Changing an antibody against a DUF5666 domain-containing protein

The target is a DUF5666 domain-containing protein from Acidobacteriota: MKKFTGIMLLLALAAAIASAGDSEKSNSQTQTINGYLVDVACARENSTHPEPGFAAKHSKNCLQMAECAQTGYAILTDENKIIKLDKQSNETAKSVIASSDKKDNFKVTATGVLNGDTFSAQSLKLQ

The starting antibody Fv, numbered sequentially along each chain, is: VH: EVQLQQSGAELVKPGASVKLSCTASGFTSTNFTIHWVKQRPEQGLEWIGRISIASGITRYDPKFQGKATITADTSSNSAYLQVSSLTSEDTAVYYCARSRLGRLPLDYWGQGTSVTVSS VL: DIQMTQTTSSLSASLGDRVTISCRASQDINDYLNWYQQKPDGTVKLLIYYADYLRSGVPSRFSGSGSGTDYSLTISNLEQEDVATYFCQQSDTMDLTFGGGTKLEIK

Co-folded model of the target and the binder:
Amino acid sequence: MKKFTGIMLLLALAAAIASAGDSEKSNSQTQTINGYLVDVACARENSTHPEPGFAAKHSKNCLQMAECAQTGYAILTDENKIIKLDKQSNETAKSVIASSDKKDNFKVTATGVLNGDTFSAQSLKLQ
Amino acid sequence: EVQLQQSGAELVKPGASVKLSCTASGFTSTNFTIHWVKQRPEQGLEWIGRISIASGITRYDPKFQGKATITADTSSNSAYLQVSSLTSEDTAVYYCARSRLGRLPLDYWGQGTSVTVSS
Amino acid sequence: DIQMTQTTSSLSASLGDRVTISCRASQDINDYLNWYQQKPDGTVKLLIYYADYLRSGVPSRFSGSGSGTDYSLTISNLEQEDVATYFCQQSDTMDLTFGGGTKLEIK
Repeated sequence: MKKFTGIMLLLALAAAIASAGDSEKSNSQTQTINGYLVDVACARENSTHPEPGFAAKHSKNCLQMAECAQTGYAILTDENKIIKLDKQSNETAKSVIASSDKKDNFKVTATGVLNGDTFSAQSLKLQ
Repeated sequence: EVQLQQSGAELVKPGASVKLSCTASGFTSTNFTIHWVKQRPEQGLEWIGRISIASGITRYDPKFQGKATITADTSSNSAYLQVSSLTSEDTAVYYCARSRLGRLPLDYWGQGTSVTVSS
Repeated sequence: DIQMTQTTSSLSASLGDRVTISCRASQDINDYLNWYQQKPDGTVKLLIYYADYLRSGVPSRFSGSGSGTDYSLTISNLEQEDVATYFCQQSDTMDLTFGGGTKLEIK
């Protein structure tokens, strides 16, 4: 079980923000979210007609189908909340999907800022 | 009550084309994919390809590229299969079947359309 | 191109029997294996998806099992209405392929 290493960098940078003087970043908190990487279209379809095993079985092939990928990506949390990724984070997600040997079960940990219902990922990693 | 209704049987000559239809009704979502499946007499099932109804995006089995053309009409929830340059090898029952968007199990099937290619 | 093989093309059994229909893939398909029933009148229904998920409304006497390259459909307490041809189908790739089918008859 891996417990540490990448997390320590984030704590060190928080102090630099307070010294900037004109930052309102104290109102925007870095969050960590966990869930399955899905495309927005298929996640919305599943929310109206839930399928057993949808998120875990949403395969690399499904994530890369043009009819799905065109809508961007989201993280489907354990609470069944759909958190959409912003434009830059979608490009990160495409890279994570393409570089992985996984066939399905795209569980991820994302760290970043939630702006309304759209997440700006500073980090997006397969679990 | 959920239904895929296919067009009627076709008797056609070699070298012609045929266009088959598949109309979906009773679904609460229009966001799904129609697949076409061929079954020659006393033979198994062959997947031809699919179309997403909402986007019109298609995919074909390589064996049917250039032979089959799949189209859709979102206003009528219908998909069409055109088979060109017909030969005796095209004599078959053609099924349409549905999958949910981004899914591949075929959860609803039409009744099939018989196409007979005869000179 | 993934080849799906159902070695048994025809199977005969008695009412109440347990029958097992086998399906083999030419490569690992990661449980992306579906089972269909085609009745003699041509009606086709999905029974099992993702190897072992029973579709809603399908009788519990149907079950799926297997992994990797080897998969099975089991029918317990065989009934007259189970006379049909059973097809496996892989969906591990975006180009779907079917097995050749296994015709089940009641003797």

Every complex here is modeled and every binding outcome is a prediction, not a measurement.

1. Do heavy S29N, I57L and L101R improve, impair or maintain binding? Heavy Ser29 has no steady partner, heavy Ile57 rests on target Ala66 and Glu67, and heavy Leu101 on target Ala41, Cys42 and Glu67. The changes are predicted to impair it greatly. No reliable binding pose emerges, so contacts cannot identify the cause.

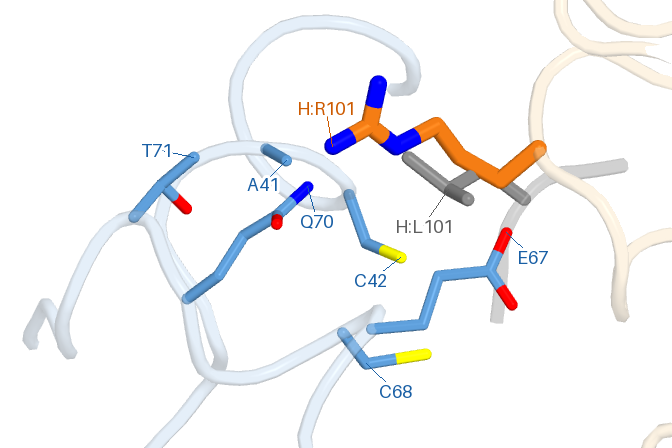
Heavy L101R, with the old side chain gray, the new one orange, and target residues including Ala41, Cys42 and Glu67 blue. In every panel, a dashed line is a polar contact in that particular model; the text follows the consensus of the predictions, so the two can differ.

2. Is it true that heavy P105Y, replacing a CDR-H3 proline without steady target contact, would impair recognition? No, predicted recognition improves greatly, making this the best design so far. The tyrosine hydrogen-bonds to target Glu51, while heavy Arg103 gains a salt bridge to target Glu45 and a hydrogen bond to target Asn46. The longer side chain probably helps by bringing a donor to the acidic patch.

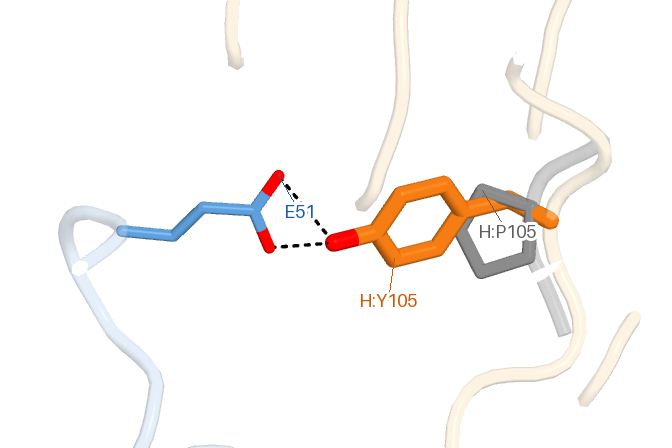
Heavy P105Y beside target Glu51.

3. How would heavy R103N change the interaction? This arginine pairs with target Glu45 and Glu51, hydrogen-bonds to target Asn46 and leans on target Phe54. Predicted binding stays about level, and the change is not kept. Asparagine only grazes the target, but a new hydrogen bond from heavy Ser29 to target Glu45 may partly compensate.

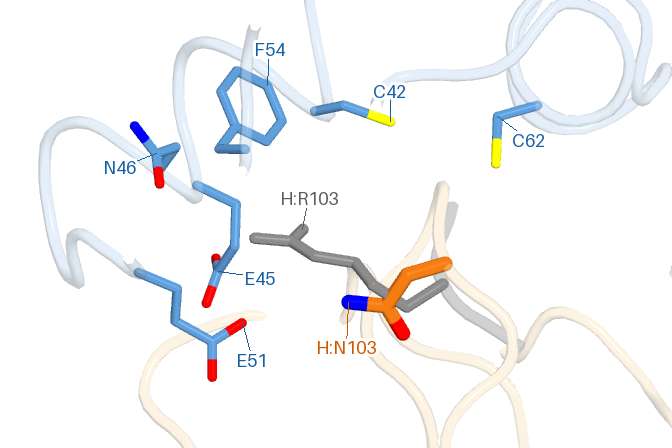
Heavy R103N with target Glu45, Asn46, Glu51 and Phe54.

4. If heavy S55Y, G102F and L104M were made, would binding suffer? Heavy Ser55 skims target Glu67 and Gln70, heavy Gly102 skims the surface around target Cys42, and heavy Leu104 contacts target Met65. Yes, predicted binding suffers badly. Both new rings find contacts and methionine keeps the old one, but heavy Arg103 loses target Glu45, Asn46 and Phe54. Heavy Phe102 now touches the latter two, suggesting crowding, though its effect is not isolated.

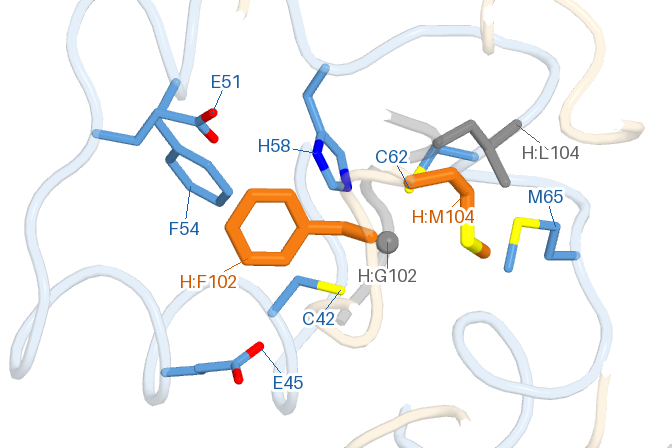
Heavy G102F and L104M with target Cys42, Phe54 and Met65.

5. Does heavy Y105R, replacing the tyrosine bonded to target Glu51, improve, impair or maintain binding? It is expected to maintain it, and tyrosine stays. Arginine forms a salt bridge to the same glutamate, suggesting that either a neutral or a charged donor can serve here.

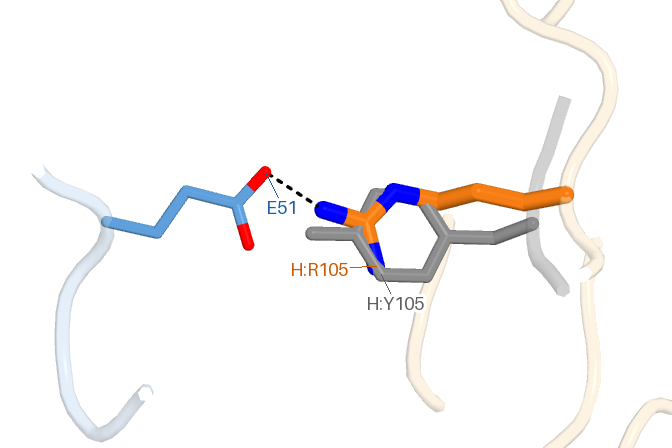
Heavy Y105R beside target Glu51.

6. Would heavy I57Q with light Y32L and Y53I impair recognition? Heavy Ile57 contacts target Ala66 and Glu67; light Tyr32, target Lys57, Ser59 and Asp104; and light Tyr53, target Pro52. Yes, predicted recognition falls sharply. Glutamine retains only target Ala66, and both light replacements scarcely reach the surface. Losing the broad aromatic rings may matter, but the three effects cannot be separated.

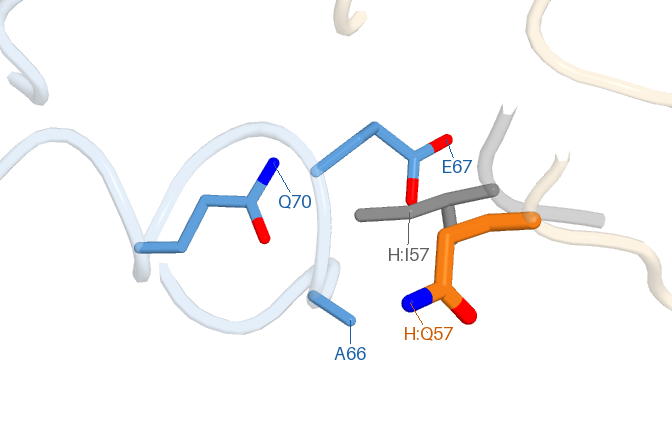
Heavy I57Q with target Ala66, Glu67 and Gln70.

7. How would heavy R100N with light Y50Q and Y53F alter the interaction? Heavy Arg100 forms salt bridges with target Glu45 and Glu51, while light Tyr50 and Tyr53 lie against target Lys57 and Pro52, respectively. The modeled interaction weakens greatly. Phenylalanine preserves the proline contact, but asparagine and glutamine make only glancing ones. Lost charge and lost packing could both contribute.

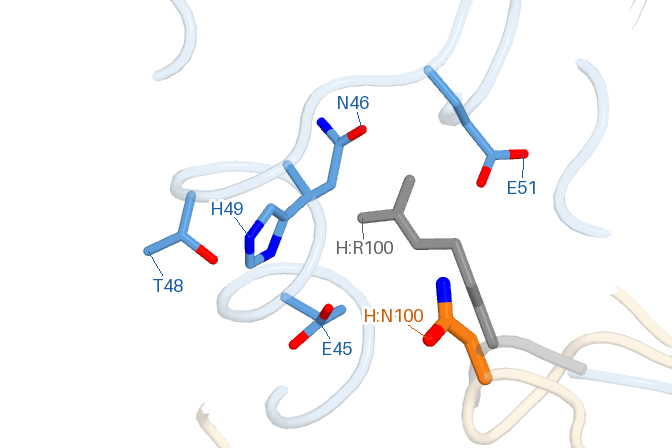
Heavy R100N with target Glu45, His49 and Glu51.

8. If heavy L101D replaced the leucine nestled against target Ala41, Cys42 and Glu67, would binding suffer? Yes, it is predicted to. Aspartate merely brushes target Cys42 and Cys68. A short, negative side chain probably fits poorly on a nonpolar spot bordered by glutamates.

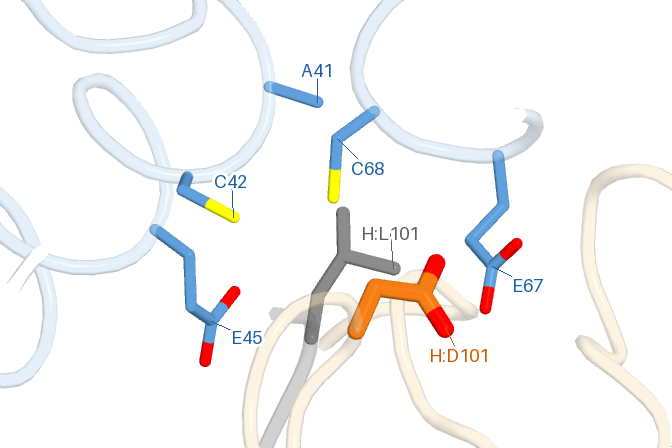
Heavy L101D with target Ala41, Cys42, Glu67 and Cys68.

9. Does heavy R100Y improve, impair or maintain binding? Besides its salt bridges, this arginine hydrogen-bonds to the backbone of target Glu45 and His49. The change is expected to impair binding. Tyrosine still lies against both residues but makes none of those polar bonds, so packing alone seems insufficient.

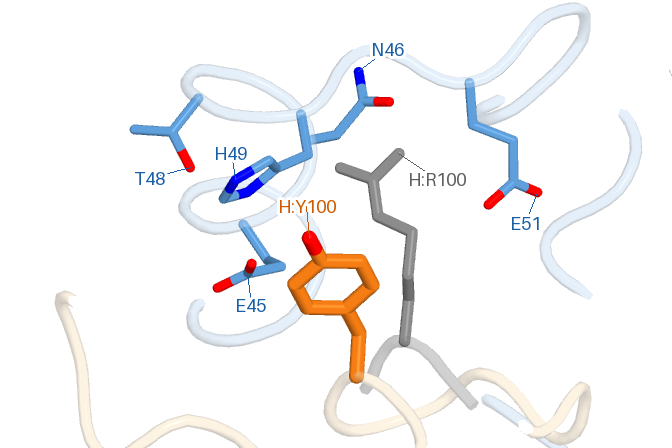
Heavy R100Y with target Glu45, His49 and Glu51.

10. Is it true that light Y32V would impair recognition? This CDR-L1 tyrosine covers target Ser59 and Asp104, hydrogen-bonding to the latter and to the backbone of target Lys57. True, predicted recognition declines. Valine holds no steady contact, probably because it is too short to span the gap.

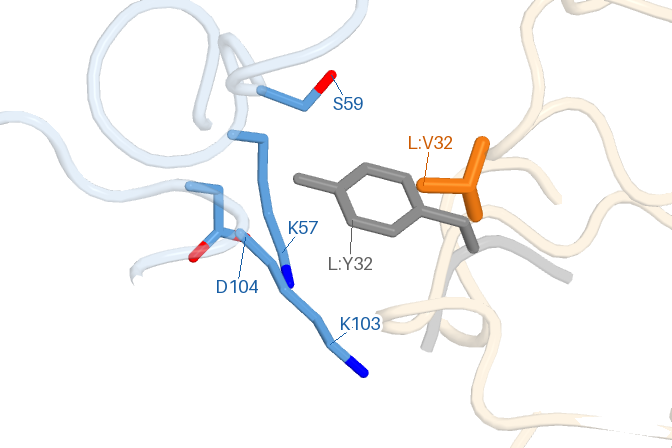
Light Y32V with target Lys57, Ser59 and Asp104.

11. What would heavy R100K and R103N with light Y32F do to the interaction? Both arginines pair with target Glu45 and Glu51, and the tyrosine bonds to target Lys57 and Asp104. The computed interaction becomes much weaker. Lysine keeps a salt bridge only to target Glu51, asparagine hardly makes contact, and phenylalanine packs without hydrogen bonds. Since heavy R103N alone is tolerated, the cost seems to involve the other changes or their combination with it.

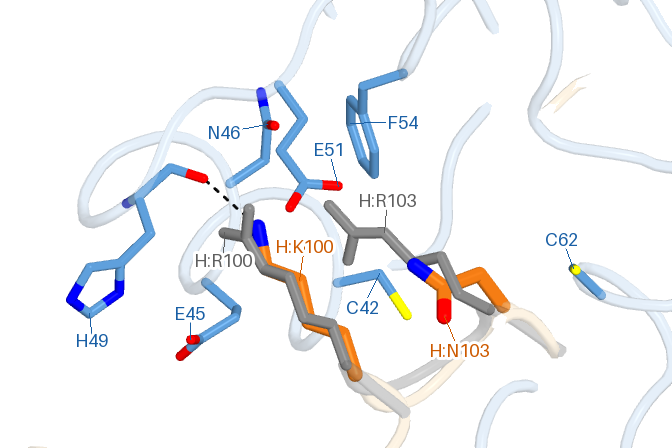
Heavy R100K and R103N with target Glu45, His49, Glu51 and Phe54.

12. If heavy R100A trimmed the arginine that grips target Glu45, His49 and Glu51, would binding suffer? Yes, predicted binding drops. Alanine touches only target Glu45, which also loses its salt bridge to heavy Arg103. With small and large neutral replacements both falling short, arginine's charge and hydrogen bonds look important.

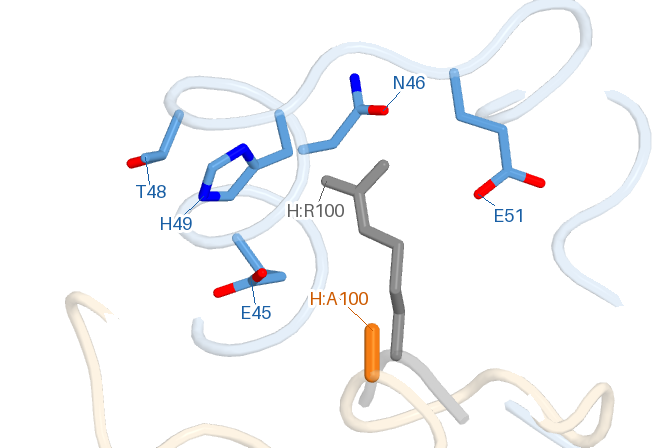
Heavy R100A with target Glu45, His49 and Glu51.

13. Does heavy R103L, replacing the arginine that spans target Glu45, Asn46, Glu51 and Phe54, improve, impair or maintain binding? The prediction is that it impairs it. Leucine settles against target Cys42 and Phe54 without polar bonds. Asparagine also gives up those bonds yet is tolerated, so a greasy group may be unwelcome among these polar neighbors.

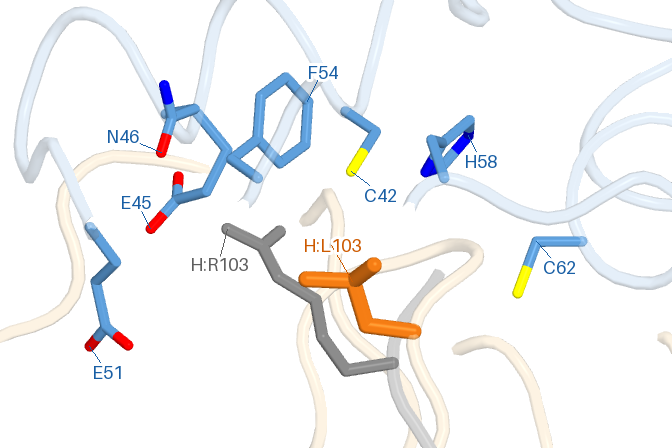
Heavy R103L with target Cys42, Glu45, Glu51 and Phe54.

14. Would heavy S55P, at a CDR-H2 serine that just brushes target Glu67 and Gln70, impair recognition? No, predicted recognition improves, and this becomes the best design so far. Proline's own contact is equally faint, but heavy Ser52 gains a hydrogen bond to target Glu67. The rigid ring may hold the loop in a helpful shape.

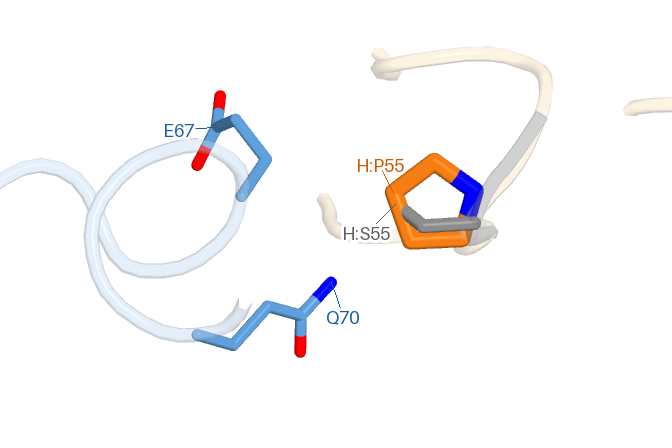
Heavy S55P with target Glu67 and Gln70.

15. How would heavy L106F with light Y32F and M94L change the interaction? Heavy Leu106 has no steady partner, light Tyr32 bonds to target Lys57 and Asp104, and light Met94 contacts target Asn61 and Met65. They are predicted to strengthen it, and all three join the best design so far. Light Phe32 lies across target Lys57, Ser59 and Asp104, light Leu94 keeps target Met65, and heavy Phe106 gains no partner. Elsewhere, heavy Arg50 gains a salt bridge to target Glu67, and heavy Tyr105 and light Tyr49 press against target Glu51. The overall fit may be better, but no single change can take credit.

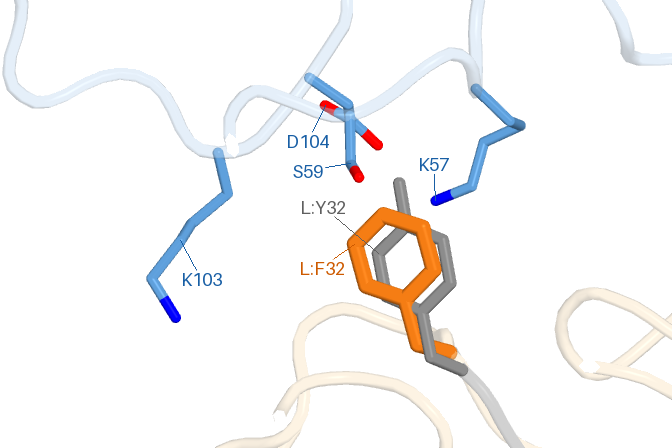
Light Y32F with target Lys57, Ser59 and Asp104.

16. If heavy R103K replaced the arginine engaging target Glu45, Asn46, Glu51 and Phe54, would binding suffer? Yes, predicted binding suffers severely. Lysine keeps the charge but forms neither salt bridge, and heavy Tyr105 and light Phe32 lose some packing. Charge alone seems insufficient, though the contacts do not explain why asparagine fares better in an earlier design.

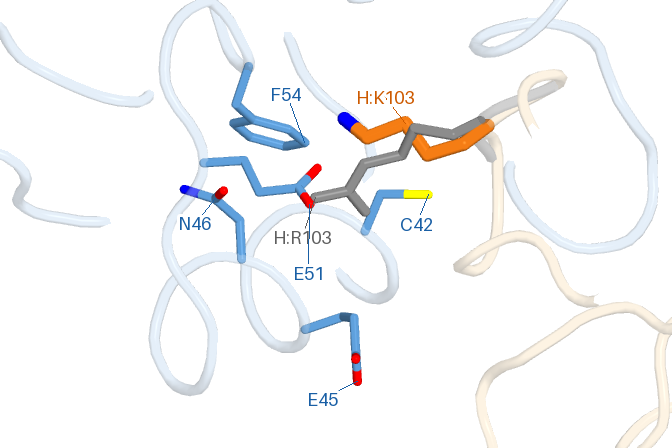
Heavy R103K with target Glu45, Asn46, Glu51 and Phe54.

17. Does light Y50Q, at the CDR-L2 tyrosine lying against target Lys57, improve, impair or maintain binding? It is expected to impair it greatly. Glutamine still touches that lysine, but light Asn30 loses its backbone hydrogen bond there, heavy Tyr105 its packing against target Glu51, and heavy Arg103 its salt bridge to target Glu45. The ring may brace neighboring loops.

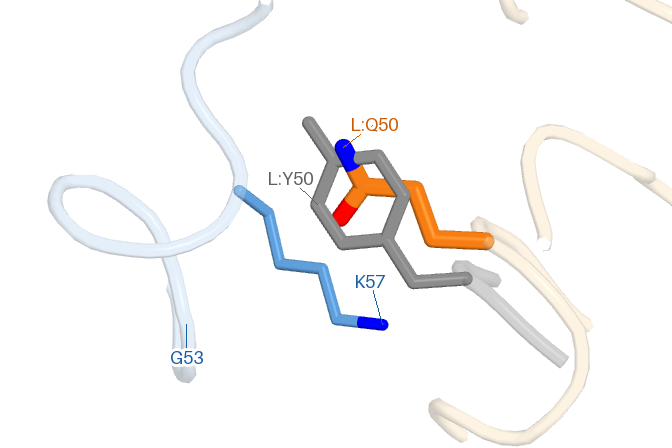
Light Y50Q with target Gly53 and Lys57.

The best design overall carries heavy S55P, P105Y and L106F with light Y32F and M94L, and is predicted to bind far better than the start, through a confidently modeled interface: VH: EVQLQQSGAELVKPGASVKLSCTASGFTSTNFTIHWVKQRPEQGLEWIGRISIAPGITRYDPKFQGKATITADTSSNSAYLQVSSLTSEDTAVYYCARSRLGRLYFDYWGQGTSVTVSS VL: DIQMTQTTSSLSASLGDRVTISCRASQDINDFLNWYQQKPDGTVKLLIYYADYLRSGVPSRFSGSGSGTDYSLTISNLEQEDVATYFCQQSDTLDLTFGGGTKLEIK

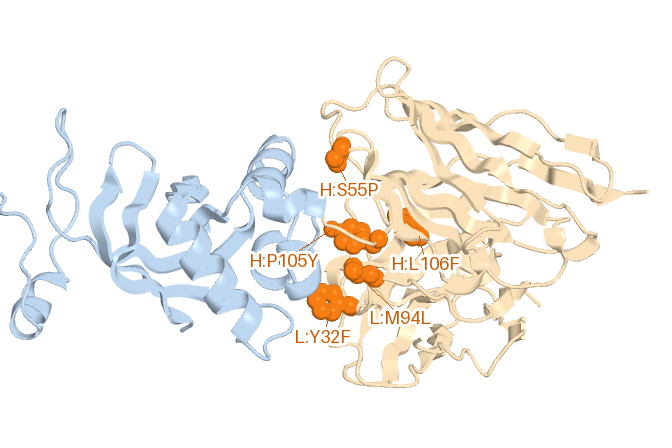
The final complex, with the target pale blue, the binder pale orange and side chains that differ from the start as orange spheres.

The predictions favor a CDR-H3 that meets target Glu45 and Glu51 with long hydrogen-bond donors: arginine at heavy 100 and 103, and tyrosine or arginine at heavy 105. Heavy 103 tolerates asparagine, while heavy 101 prefers nonpolar leucine against target Ala41 and Cys42. In CDR-H2, proline at heavy 55 appears to help neighboring residues engage target Glu67.

On the light chain, the predictions favor aromatic rings around target Lys57, with tyrosine at 50 and phenylalanine or tyrosine at 32. They argue against alanine or tyrosine at heavy 100, aspartate at heavy 101, leucine or lysine at heavy 103, and smaller side chains in place of either light-chain ring.